# Supplementary Note: Trials of a Nanobody Against the Taurine Import Protein TauB

The most distinctive feature of this site is a tryptophan displayed on a loop, a broad aromatic surface beside a proline and an arginine. It belongs to TauB from *Shigella flexneri*, the ATP-binding protein of a taurine importer. The binder is a nanobody. Every structure and outcome below is computed by a structure prediction model, and none has been confirmed by experiment.

Target sequence, TauB: MLQISHLYADYGGKPALEDINLTLESGELLVVLGPSGCGKTTLLNLIAGFVPYQHGSIQLAGKRIEGPGAERGVVFQNEGLLPWRNVQDNVAFGLQLAGIEKMQRLEIAHQMLKKVGLEGAEKRYIWQLSDGQRQRVGIARALAANPQLLLLDEPFGALDAFTRDQMQTLLLKLWQETGKQVLLITHDIEEAVFMATELVLLSSGPGRVLERLRLNFARRFVAGESSRSIKSDPQFIAMREYVLSRVFEQREAFS

Starting nanobody sequence: QVQLQESGGGLVQAGGSLRLSCAASGYTYSIVFMGWYRQAPGKEREFVAAILWDGSTEYADSVKGRFTISRDNAKNTVYLQMNSLKPEDTAVYYCAAKLRSSSSRLYWGQGTQVTVSS

Computed backbone of the complex, before any changes:
């Protein structure tokens, strides 16, 4: 369980987040949606332990987050892959830092690459991969250390529509298979409604929780419904339009 | 866009030390890693050291134990402390950065010359 209580944080001396209160249960997929500059990336960096916060607490499984840790895996928009390393060494990087023996960490990397559909690419370098393949390597790397929480910062924003759909369905299948908690940041409303079991809308300047929604479209997908059928469902379309209107209201009120 | 400015290069005798600096300006809060590459005359640019978003560091085997990379987050500056320098370390040293943006390109500095005399 991820628990955030009365979180306040600055960025560059300016308030970025104000009084954030959130709870995410085990096995849930939280999507954080909001306008540019609303503190989404700041929130993710605080949960990852990369930056300090001013007030409140962040706990994972009842333990306060006080810095980076292996129990939280991070996937960046541009993958964050190490260009001097091949694919398997990128996936195994966190295990190498943890002192895992070479044969064992490369076997784990192989299994993770298999899970993301990249079996056979182990010896290739990052520049030999497509954008979608690089993102799959990033996901495999984040999963290799067996984290409790997977953090994704706009993971599909650079991808074309077809590749984005493939990656969204891959992530949902991995989420079901692994049972991990997931926090995903996006500005894409349709992506947010499709993938979330919990959807949080942040206001801008500073970021505050505007609304929290419980959704089930991701669960319907992993239960066997096609993404096309779900996205054509009047219930999905109505929710997407509702979220869009809430975002427009926030932008008008802020301007 | 990020701009990288290297400094601290120069001439030093074998066994000596130099400290390189790379100051990042512009769109710096999205940096995923910063690091150093080098290029000797007639050779390809090669990796030297990097410091990643989580503070972890990595080194090429040829410099391990002699070079130390560090970062000052407040100044958006990385340093490369180069000790026990050898003539083989003679090269132009380039700072490199990768951003969390939608682009996958690396940003490069202009380079600073390091010359190690025997």
């Amino acid at each position: 369980m991820l628990q955030i209580s009365h979180l306040y944080a600055d960025y560059g001396g300016k308030p970025a987040l104000e009084d954030i209160n959130l709870t995410l249960e085990s096995g849930e997929l939280l999507v954080v949606l909001g306008p540019s500059g609303c503190g989404k990336t700041t929130l993710l960096n605080l949960i990852a332990g990369f930056v300090p916060y001013q007030h409140g607490s962040i706990q994972l499984a009842g333990k306060r987050i006080e810095g980076p840790g292996a129990e939280r895996g991070v996937v960046f928009q541009n993958e964050g892959l190490l260009p001097w390393r091949n694919v398997q060494d990128n996936v195994a990087f966190g295990l190498q830092l943890a002192g895992i023996e070479k044969m064992q960490r490369l076997e784990i990397a192989h299994q993770m690459l298999k899970k993301v559909g990249l079996e056979g690419a182990e010896k290739r370098y990052i520049w030999q991969l497509s954008d979608g393949q690089r993102q799959r390597v990033g996901i495999a790397r984040a999963l290799a250390a067996n984290p409790q929480l997977l953090l994704l910062d706009e993971p599909f924003g650079a991808l074309d529509a077809f590749t984005r759909d493939q990656m969204q369905t891959l992530l949902l299948k991995l989420w079901q298979e692994t049972g991990k908690q997931v926090l995903l940041i996006t500005h894409d409303i349709e992506e947010a409604v499709f993938m979330a079991t919990e959807l949080v809308l942040l206001s801008s300047g500073p970021g505050r929780v505007l609304e929290r929604l419980r959704l089930n479209f991701a669960r319907r997908f992993v239960a066997g419904e096609s993404s096309r059928s779900i996205k054509s469902d009047p219930q999905f379309i109505a929710m997407r339009e509702y979220v869009l209107s809430r975002v427009f209201e926030q932008r008008e009120a802020f301007s | 866009q990020v701009q990288l400015q290297e400094s601290g290069g120069g001439l030093v005798q074998a066994g000596g030390s130099l400290r390189l600096s790379c100051a990042a300006s512009g769109y710096t809060y999205s940096i995923v890693f910063m690091g150093w590459y080098r290029q000797a005359p007639g050779k390809e640019r090669e990796f030297v050291a990097a410091i990643l978003w989580d503070g972890s560091t990595e080194y090429a085997d040829s410099v391990k134990g002699r070079f130390t990379i560090s970062r000052d987050n407040a100044k958006n500056t990385v340093y490369l402390q180069m000790n026990s320098l050898k003539p083989e370390d003679t090269a132009v040293y380039y700072c490199a950065a990768k951003l969390r943006s939608s682009s996958s390109r690396l940003y490069w500095g202009q380079g600073t010359q390091v010359t190690v005399s025997s």

Residues are numbered sequentially along each chain, not by an antibody scheme. The tryptophan is the target's Trp84. In the starting design, the binder's Phe33, Phe47 and Ala50 pack against it, and Glu58 bonds to it while forming a salt bridge with the target's Arg85. Trp53 lies against the target's Phe50 and Phe76. The third binding loop, CDR3, runs along the target's Gln77, Asn78 and Glu79.

## Trial 1: Tyrosine 29 to phenylalanine, lysine 98 to histidine

In the starting design, Tyr29 in CDR1 packs on the target's Tyr11, and Lys98 in CDR3 forms a salt bridge with the target's Glu79. Predicted outcome for the paired swap: loss of affinity. The best design so far remains the starting one. The model finds no dependable pose, so new contacts cannot be read. Histidine, often uncharged, is probably a weaker partner for Glu79, but the pair leaves each swap's share unknown.

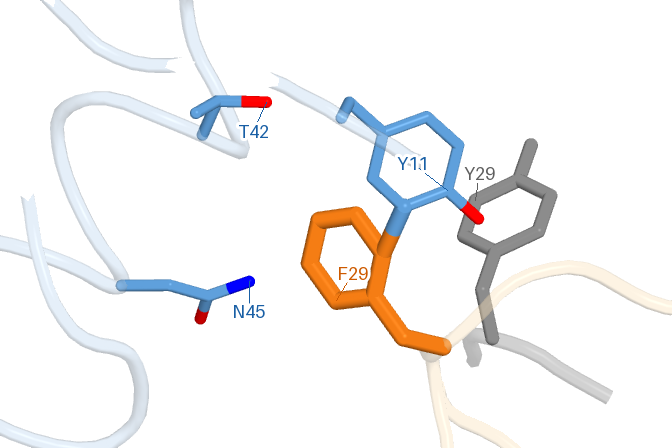
Close-up of tyrosine 29 to phenylalanine, with the old side chain in gray, the new one in orange and the target's Tyr11, Thr42 and Asn45 in blue. Dashes in these pictures mark polar contacts in a single prediction; the text goes by what most predictions agree on, which may be fewer bonds.

## Trial 2: Serine 102 to threonine, serine 103 to histidine

Both serines sit in CDR3 and make only light contact, Ser102 with the target's Gln77 and Ala158, Ser103 with Asn78. In the model, the two swaps together seem to diminish affinity, and neither is kept. The pose is again uncertain. Both new side chains are larger, which may crowd the loop, though the trial cannot say which matters more.

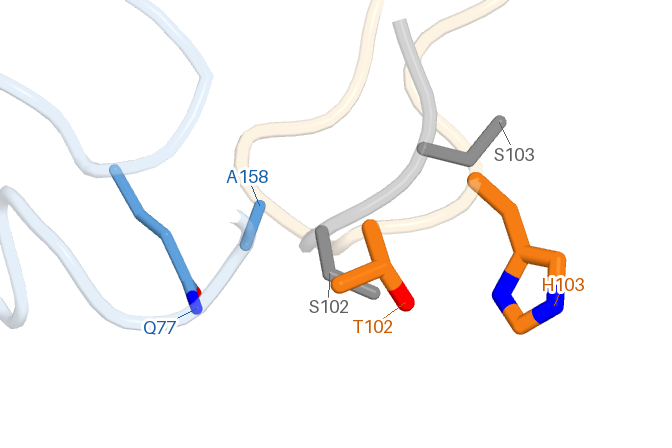
Close-up of serine 102 to threonine and serine 103 to histidine, laid onto the earlier design's pose, with the target's Gln77 and Ala158.

## Trial 3: Arginine 100 to serine

Arg100 in CDR3 hydrogen-bonds to the target's Asn45, packs on Phe76 and forms a salt bridge with Asp153. Given a serine here, the model would expect binding that is greatly improved, and the swap is carried forward. Ser100 keeps only the packing on Phe76. Elsewhere, the binder's Ser30 now bonds to Asn45, Lys98 bonds to the backbone of the target's Leu81, and Ser102 packs on Gln77. These new contacts may offset the lost salt bridge, but they do not fully explain so large a gain.

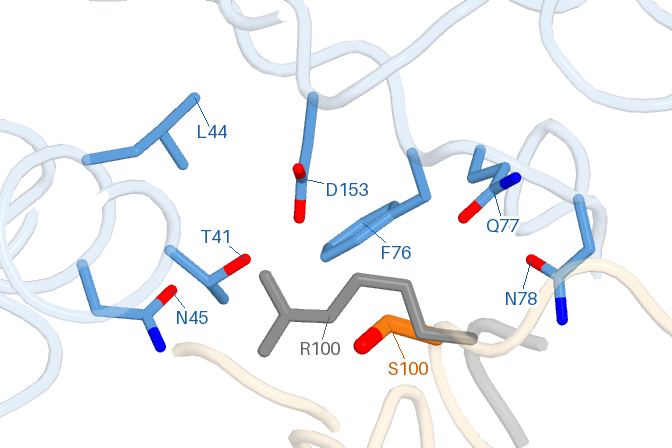
Close-up of arginine 100 to serine, with the target's Thr41, Leu44, Asn45, Phe76, Gln77, Asn78 and Asp153.

## Trial 4: Valine 32 to asparagine

Val32 in CDR1 packs on the target's Phe76 and Gly80. Predicted outcome for the swap: a large loss of affinity, so valine stays. No reliable pose emerges. The likely reason is polarity, since asparagine's amide suits the greasy face of Phe76 poorly.

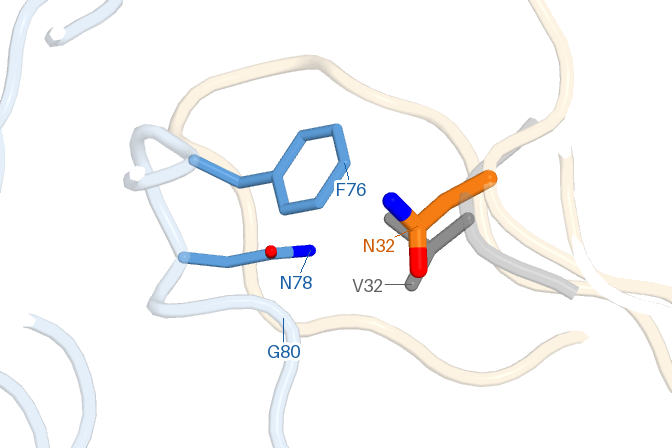
Close-up of valine 32 to asparagine, laid onto the earlier design's pose, with the target's Phe76, Asn78 and Gly80.

## Trial 5: Tyrosine 27 to lysine, tryptophan 53 to aspartate

Tyr27 in CDR1 grazes the target's Tyr11. Trp53 in CDR2 does far more, packing on Phe50, Phe76 and Phe93. Together the swaps seem, by the model's estimate, to diminish affinity severely, and the best design so far is unchanged. The model cannot place the variant with confidence. A small, charged aspartate probably cannot replace a broad aromatic among three phenylalanines, though the lysine's part is not isolated.

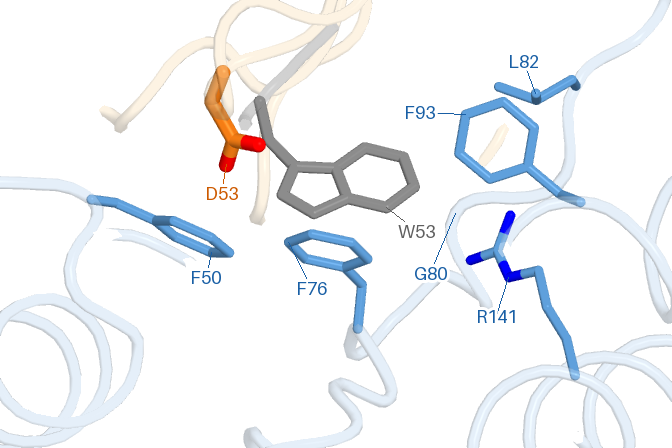
Close-up of tryptophan 53 to aspartate, laid onto the earlier design's pose, with the target's Phe50, Phe76, Gly80, Leu82, Phe93 and Arg141.

## Trial 6: Serine 101 to threonine

Ser101 in CDR3 hydrogen-bonds through its backbone to the target's Asn78. Given threonine instead, the model would expect binding that is greatly diminished, and serine is retained. The resulting pose is too uncertain to interpret. Threonine keeps the hydroxyl and adds a methyl group, so added bulk is the likelier problem.

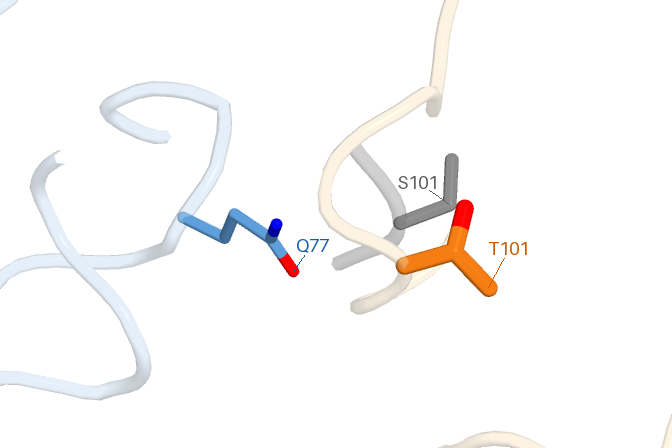
Close-up of serine 101 to threonine, laid onto the earlier design's pose, with the target's Gln77.

## Trial 7: Lysine 98 to arginine

Lys98 forms a salt bridge with the target's Glu79 and hydrogen-bonds to the backbone of Leu81. Predicted outcome for the swap: a large loss of affinity, and lysine remains. The model offers no trustworthy pose. Arginine has the same positive charge, so charge alone does not seem to be enough here; its larger, differently shaped end group may fit less well.

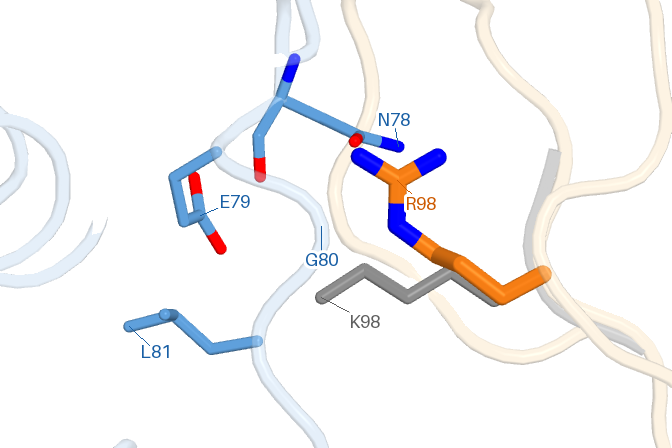
Close-up of lysine 98 to arginine, laid onto the earlier design's pose, with the target's Asn78, Glu79, Gly80 and Leu81.

## Trial 8: Leucine 52 to isoleucine

Leu52 in CDR2 packs on the target's Leu82, Trp84 and Phe93. The swap seems to enhance affinity in the model, and isoleucine joins the best design so far. Ile52 still packs on Trp84 and Phe93 but no longer on Leu82. The two side chains are equally greasy and equal in size, differing only in branching, and the contacts do not explain the gain.

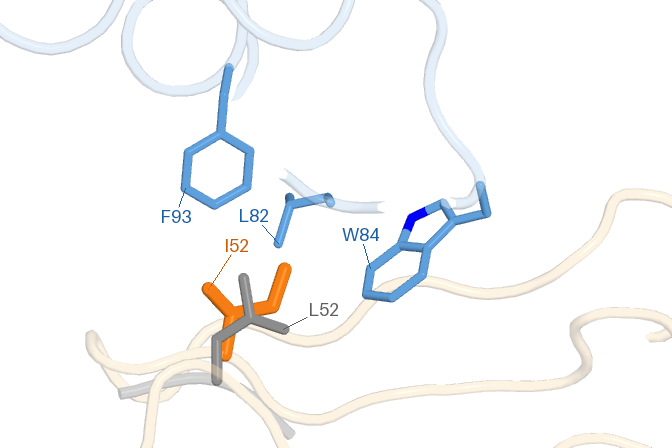
Close-up of leucine 52 to isoleucine, with the target's Leu82, Trp84 and Phe93.

## Trial 9: Glutamate 58 to aspartate, serine 102 to glycine

Glu58 in CDR2 hydrogen-bonds to and packs on the target's Trp84 and forms a salt bridge with Arg85. Ser102 only grazes Gln77. Given both swaps, the model would expect binding that is improved, and both are carried forward. Asp58 keeps all of the glutamate's contacts and adds packing on Phe93. Gly102 bonds to Gln77 through its backbone, Ser100 gains backbone-to-backbone bonds with Gln77 and Asn78, and Ser101 bonds to Gln77. In exchange, Ile52 loses Trp84, Trp53 loses Phe93, and Lys98 loses its bond to Leu81. Glycine's flexibility may help the loop settle along the target, but the credit is shared for now.

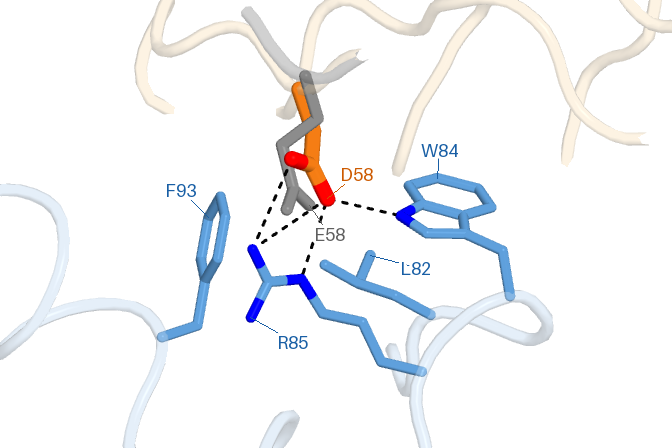
Close-up of glutamate 58 to aspartate, with the target's Leu82, Trp84, Arg85 and Phe93.

## Trial 10: Serine 101 to aspartate

Ser101 now hydrogen-bonds to and packs on the target's Gln77, and its backbone bonds to Asn78. Predicted outcome for the swap: loss of affinity, so serine stays. Asp101 merely brushes Asn78, and Ser100 loses its backbone bonds to Gln77 and Asn78, while Lys98 regains the backbone of Leu81. The larger, charged side chain probably disturbs a closely fitted stretch of loop.

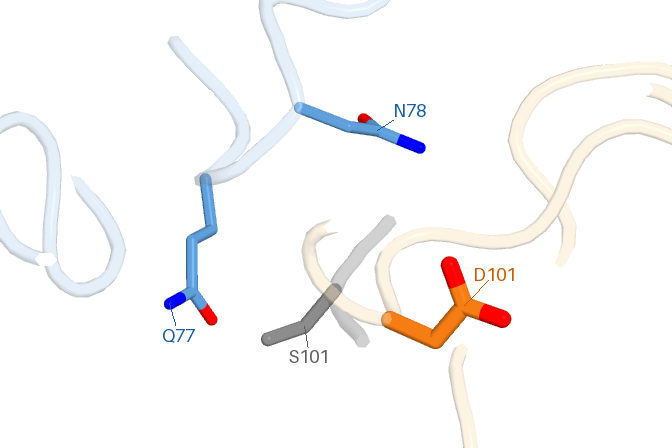
Close-up of serine 101 to aspartate, with the target's Gln77 and Asn78.

## Trial 11: Phenylalanine 33 to tyrosine, glycine 102 to glutamine

Phe33 in CDR1 packs on the target's Pro83 and Trp84, and Gly102 bonds to Gln77 through its backbone. The pair seems to diminish affinity, the model suggests, and neither swap is kept. Tyr33 retains its neighbors and adds Leu82. Gln102 packs on Gln77 but loses the backbone bond, Ser101 loses both its contacts with Gln77, and Asp58 no longer packs on Trp84. Glutamine's bulk may upset the loop, but the tyrosine cannot be cleared.

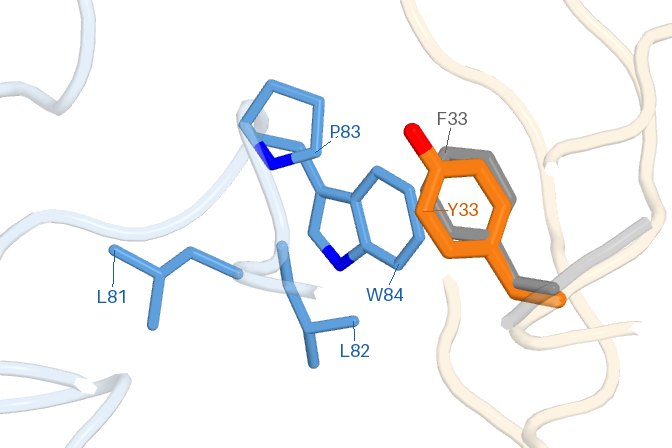
Close-up of phenylalanine 33 to tyrosine, with the target's Leu81, Leu82, Pro83 and Trp84.

## Trial 12: Serine 30 to proline

Ser30 in CDR1 hydrogen-bonds to the target's Asn45. Given proline, the model would expect binding that is essentially unaltered, and the best design so far keeps its serine. Pro30 barely reaches Asn45, as its side chain has no hydrogen-bonding group. That bond therefore seems to contribute little.

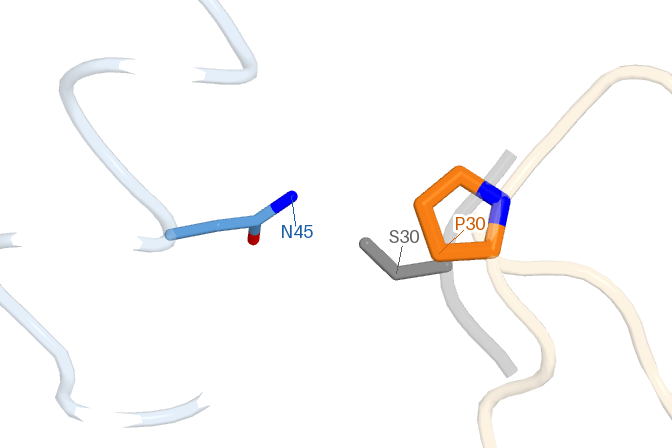
Close-up of serine 30 to proline, with the target's Asn45.

## Trial 13: Serine 100 to lysine

Ser100 packs on the target's Phe76 and shares backbone-to-backbone bonds with Gln77 and Asn78. Predicted outcome for the swap: no real change in affinity, and serine stays. Lys100 preserves all these contacts. Lys98 gains a bond to the backbone of Asn78, while Val32 loses Phe76 and Ser101 loses its hydrogen bond to Gln77. The preserved backbone bonds may explain why so different a side chain is tolerated.

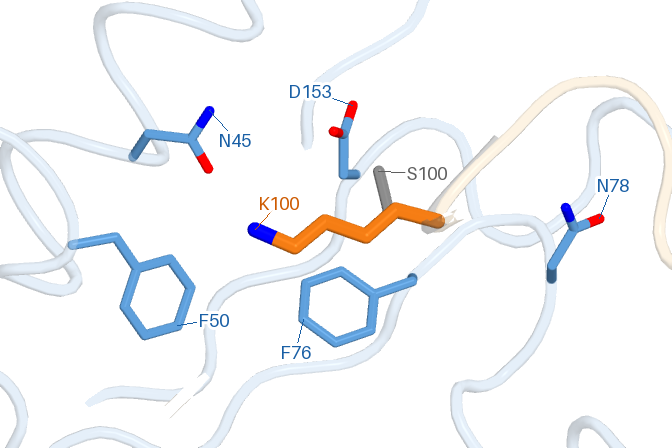
Close-up of serine 100 to lysine, with the target's Asn45, Phe50, Phe76, Asn78 and Asp153.

## Trial 14: Glycine 102 to valine, serine 104 to proline

Gly102 makes its backbone bond to the target's Gln77, and Ser104 just touches Asn78. Together the swaps seem, in the model, to diminish affinity, and both are dropped. Val102 packs on Gln77 and Ala158, but its backbone bond is gone, as are those of Ser100. Val32 also loses Phe76, and Pro104 has no steady contact. Valine's bulk and proline's rigidity could each disturb the loop, and the trial does not separate them.

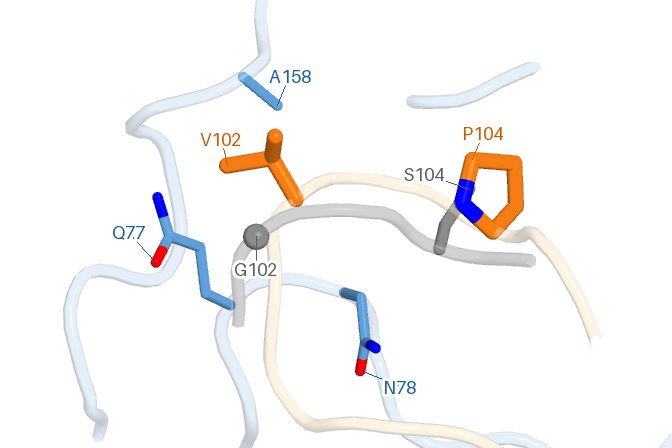
Close-up of glycine 102 to valine and serine 104 to proline, with the target's Gln77, Asn78 and Ala158.

## Trial 15: Aspartate 58 to glutamate

This swap restores the starting residue. Asp58 bonds to and packs on the target's Trp84, packs on Phe93 and forms a salt bridge with Arg85. Given glutamate, the model would expect binding that is about the same, so aspartate stays. Glu58 loses only Phe93, while Ile52 regains Trp84, Trp53 regains Phe93, and Leu106 packs on Pro83. Either acid can pair with Arg85, which hints that glycine 102 accounts for more of the gain in trial 9.

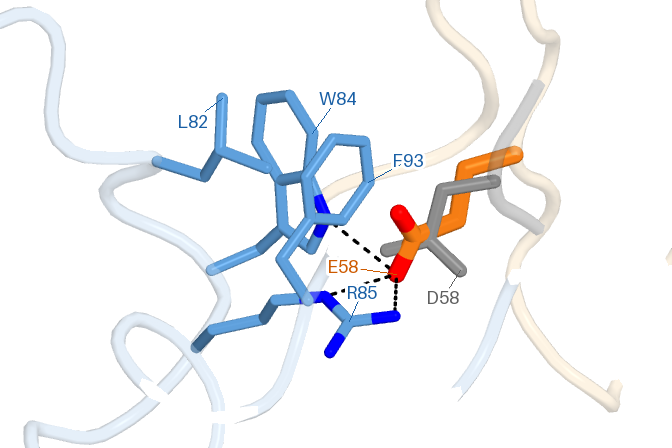
Close-up of aspartate 58 to glutamate, with the target's Leu82, Trp84, Arg85 and Phe93.

## Trial 16: Leucine 99 to isoleucine

Leu99 in CDR3 hydrogen-bonds to the target's Asn78 through its backbone. Predicted outcome for the swap: no real change in affinity, and leucine remains. Ile99 keeps that bond, though Ser101 stops packing on Gln77. Since the listed contact comes from the backbone, a similar greasy side chain would be expected to serve equally well.

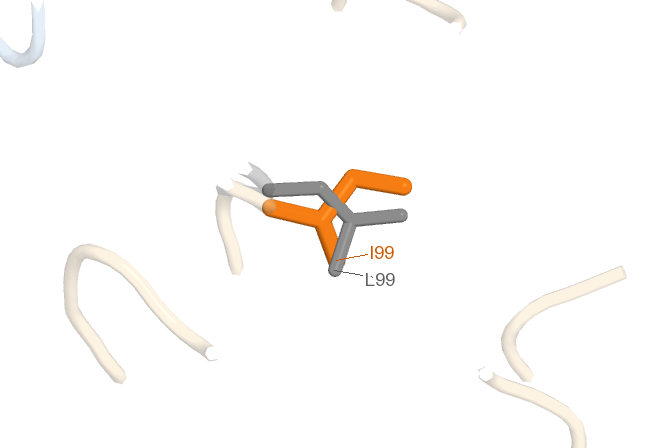
Close-up of leucine 99 to isoleucine, where no target residue is close enough to be drawn.

## Trial 17: Serine 101 to alanine, serine 104 to threonine

Ser101 bonds to and packs on the target's Gln77 and makes a backbone bond to Asn78, which Ser104 lightly touches. The two swaps seem to leave affinity intact in the model, and neither is adopted. Ala101 keeps the packing and the backbone bond but loses the hydrogen bond to Gln77. Thr104 still only grazes Asn78. Small size at 101 may matter more than the hydroxyl.

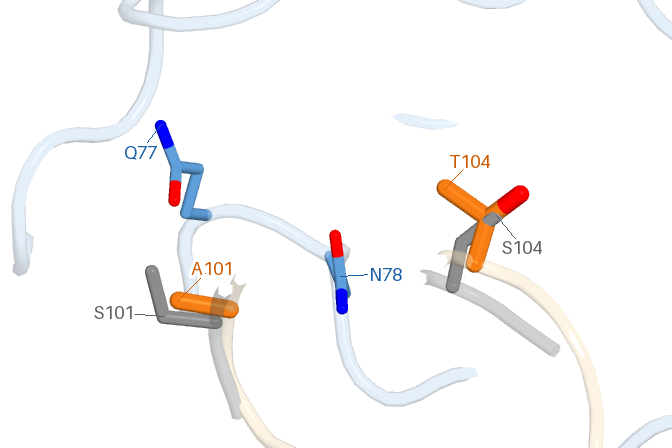
Close-up of serine 101 to alanine and serine 104 to threonine, with the target's Gln77 and Asn78.

## The overall best design

The overall best is the design from trial 9, with serine 100, isoleucine 52, aspartate 58 and glycine 102. Its binding is predicted to be far better than the starting design's, and the model is confident of its pose.

Final nanobody sequence: QVQLQESGGGLVQAGGSLRLSCAASGYTYSIVFMGWYRQAPGKEREFVAAIIWDGSTDYADSVKGRFTISRDNAKNTVYLQMNSLKPEDTAVYYCAAKLSSGSSRLYWGQGTQVTVSS

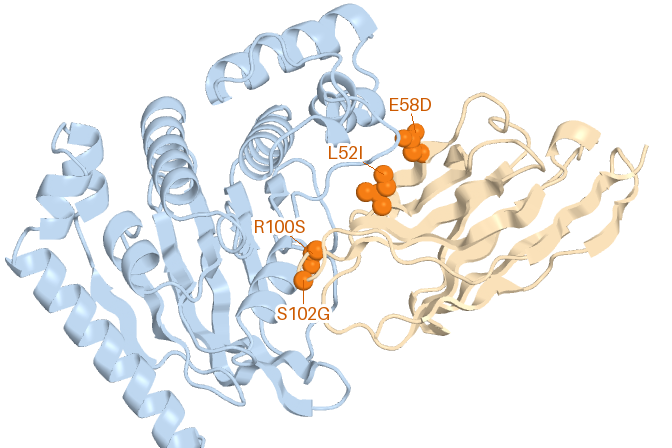
The whole final complex, with the target in pale blue, the binder in pale orange and the side chains that differ from the start as orange spheres.

## What this target wants from a binder

The predictions favor greasy and aromatic side chains against the target's phenylalanines and Trp84. Valine at 32 should not give way to a polar asparagine, and tryptophan at 53 looks important, although its only test was paired. Isoleucine is preferred to leucine at 52. Phenylalanine at 33 suits Pro83 and Trp84, while tyrosine there remains unresolved. At 58, an acid of either length answers Arg85.

Along Gln77, Asn78 and Glu79, the predictions favor a CDR3 that bonds through its backbone. Position 101 wants a small residue: serine and, in a paired test, alanine hold up, while threonine and aspartate do not. Glycine looks best at 102, where threonine, glutamine and valine all accompany losses, each alongside another swap. Lysine is favored at 98, and arginine is a poor substitute despite its charge. Position 100 is better as serine than arginine, yet it later accepts lysine, so a positive charge there is not ruled out. The things to avoid are polar groups against Phe76 and added bulk at 101 and probably 102.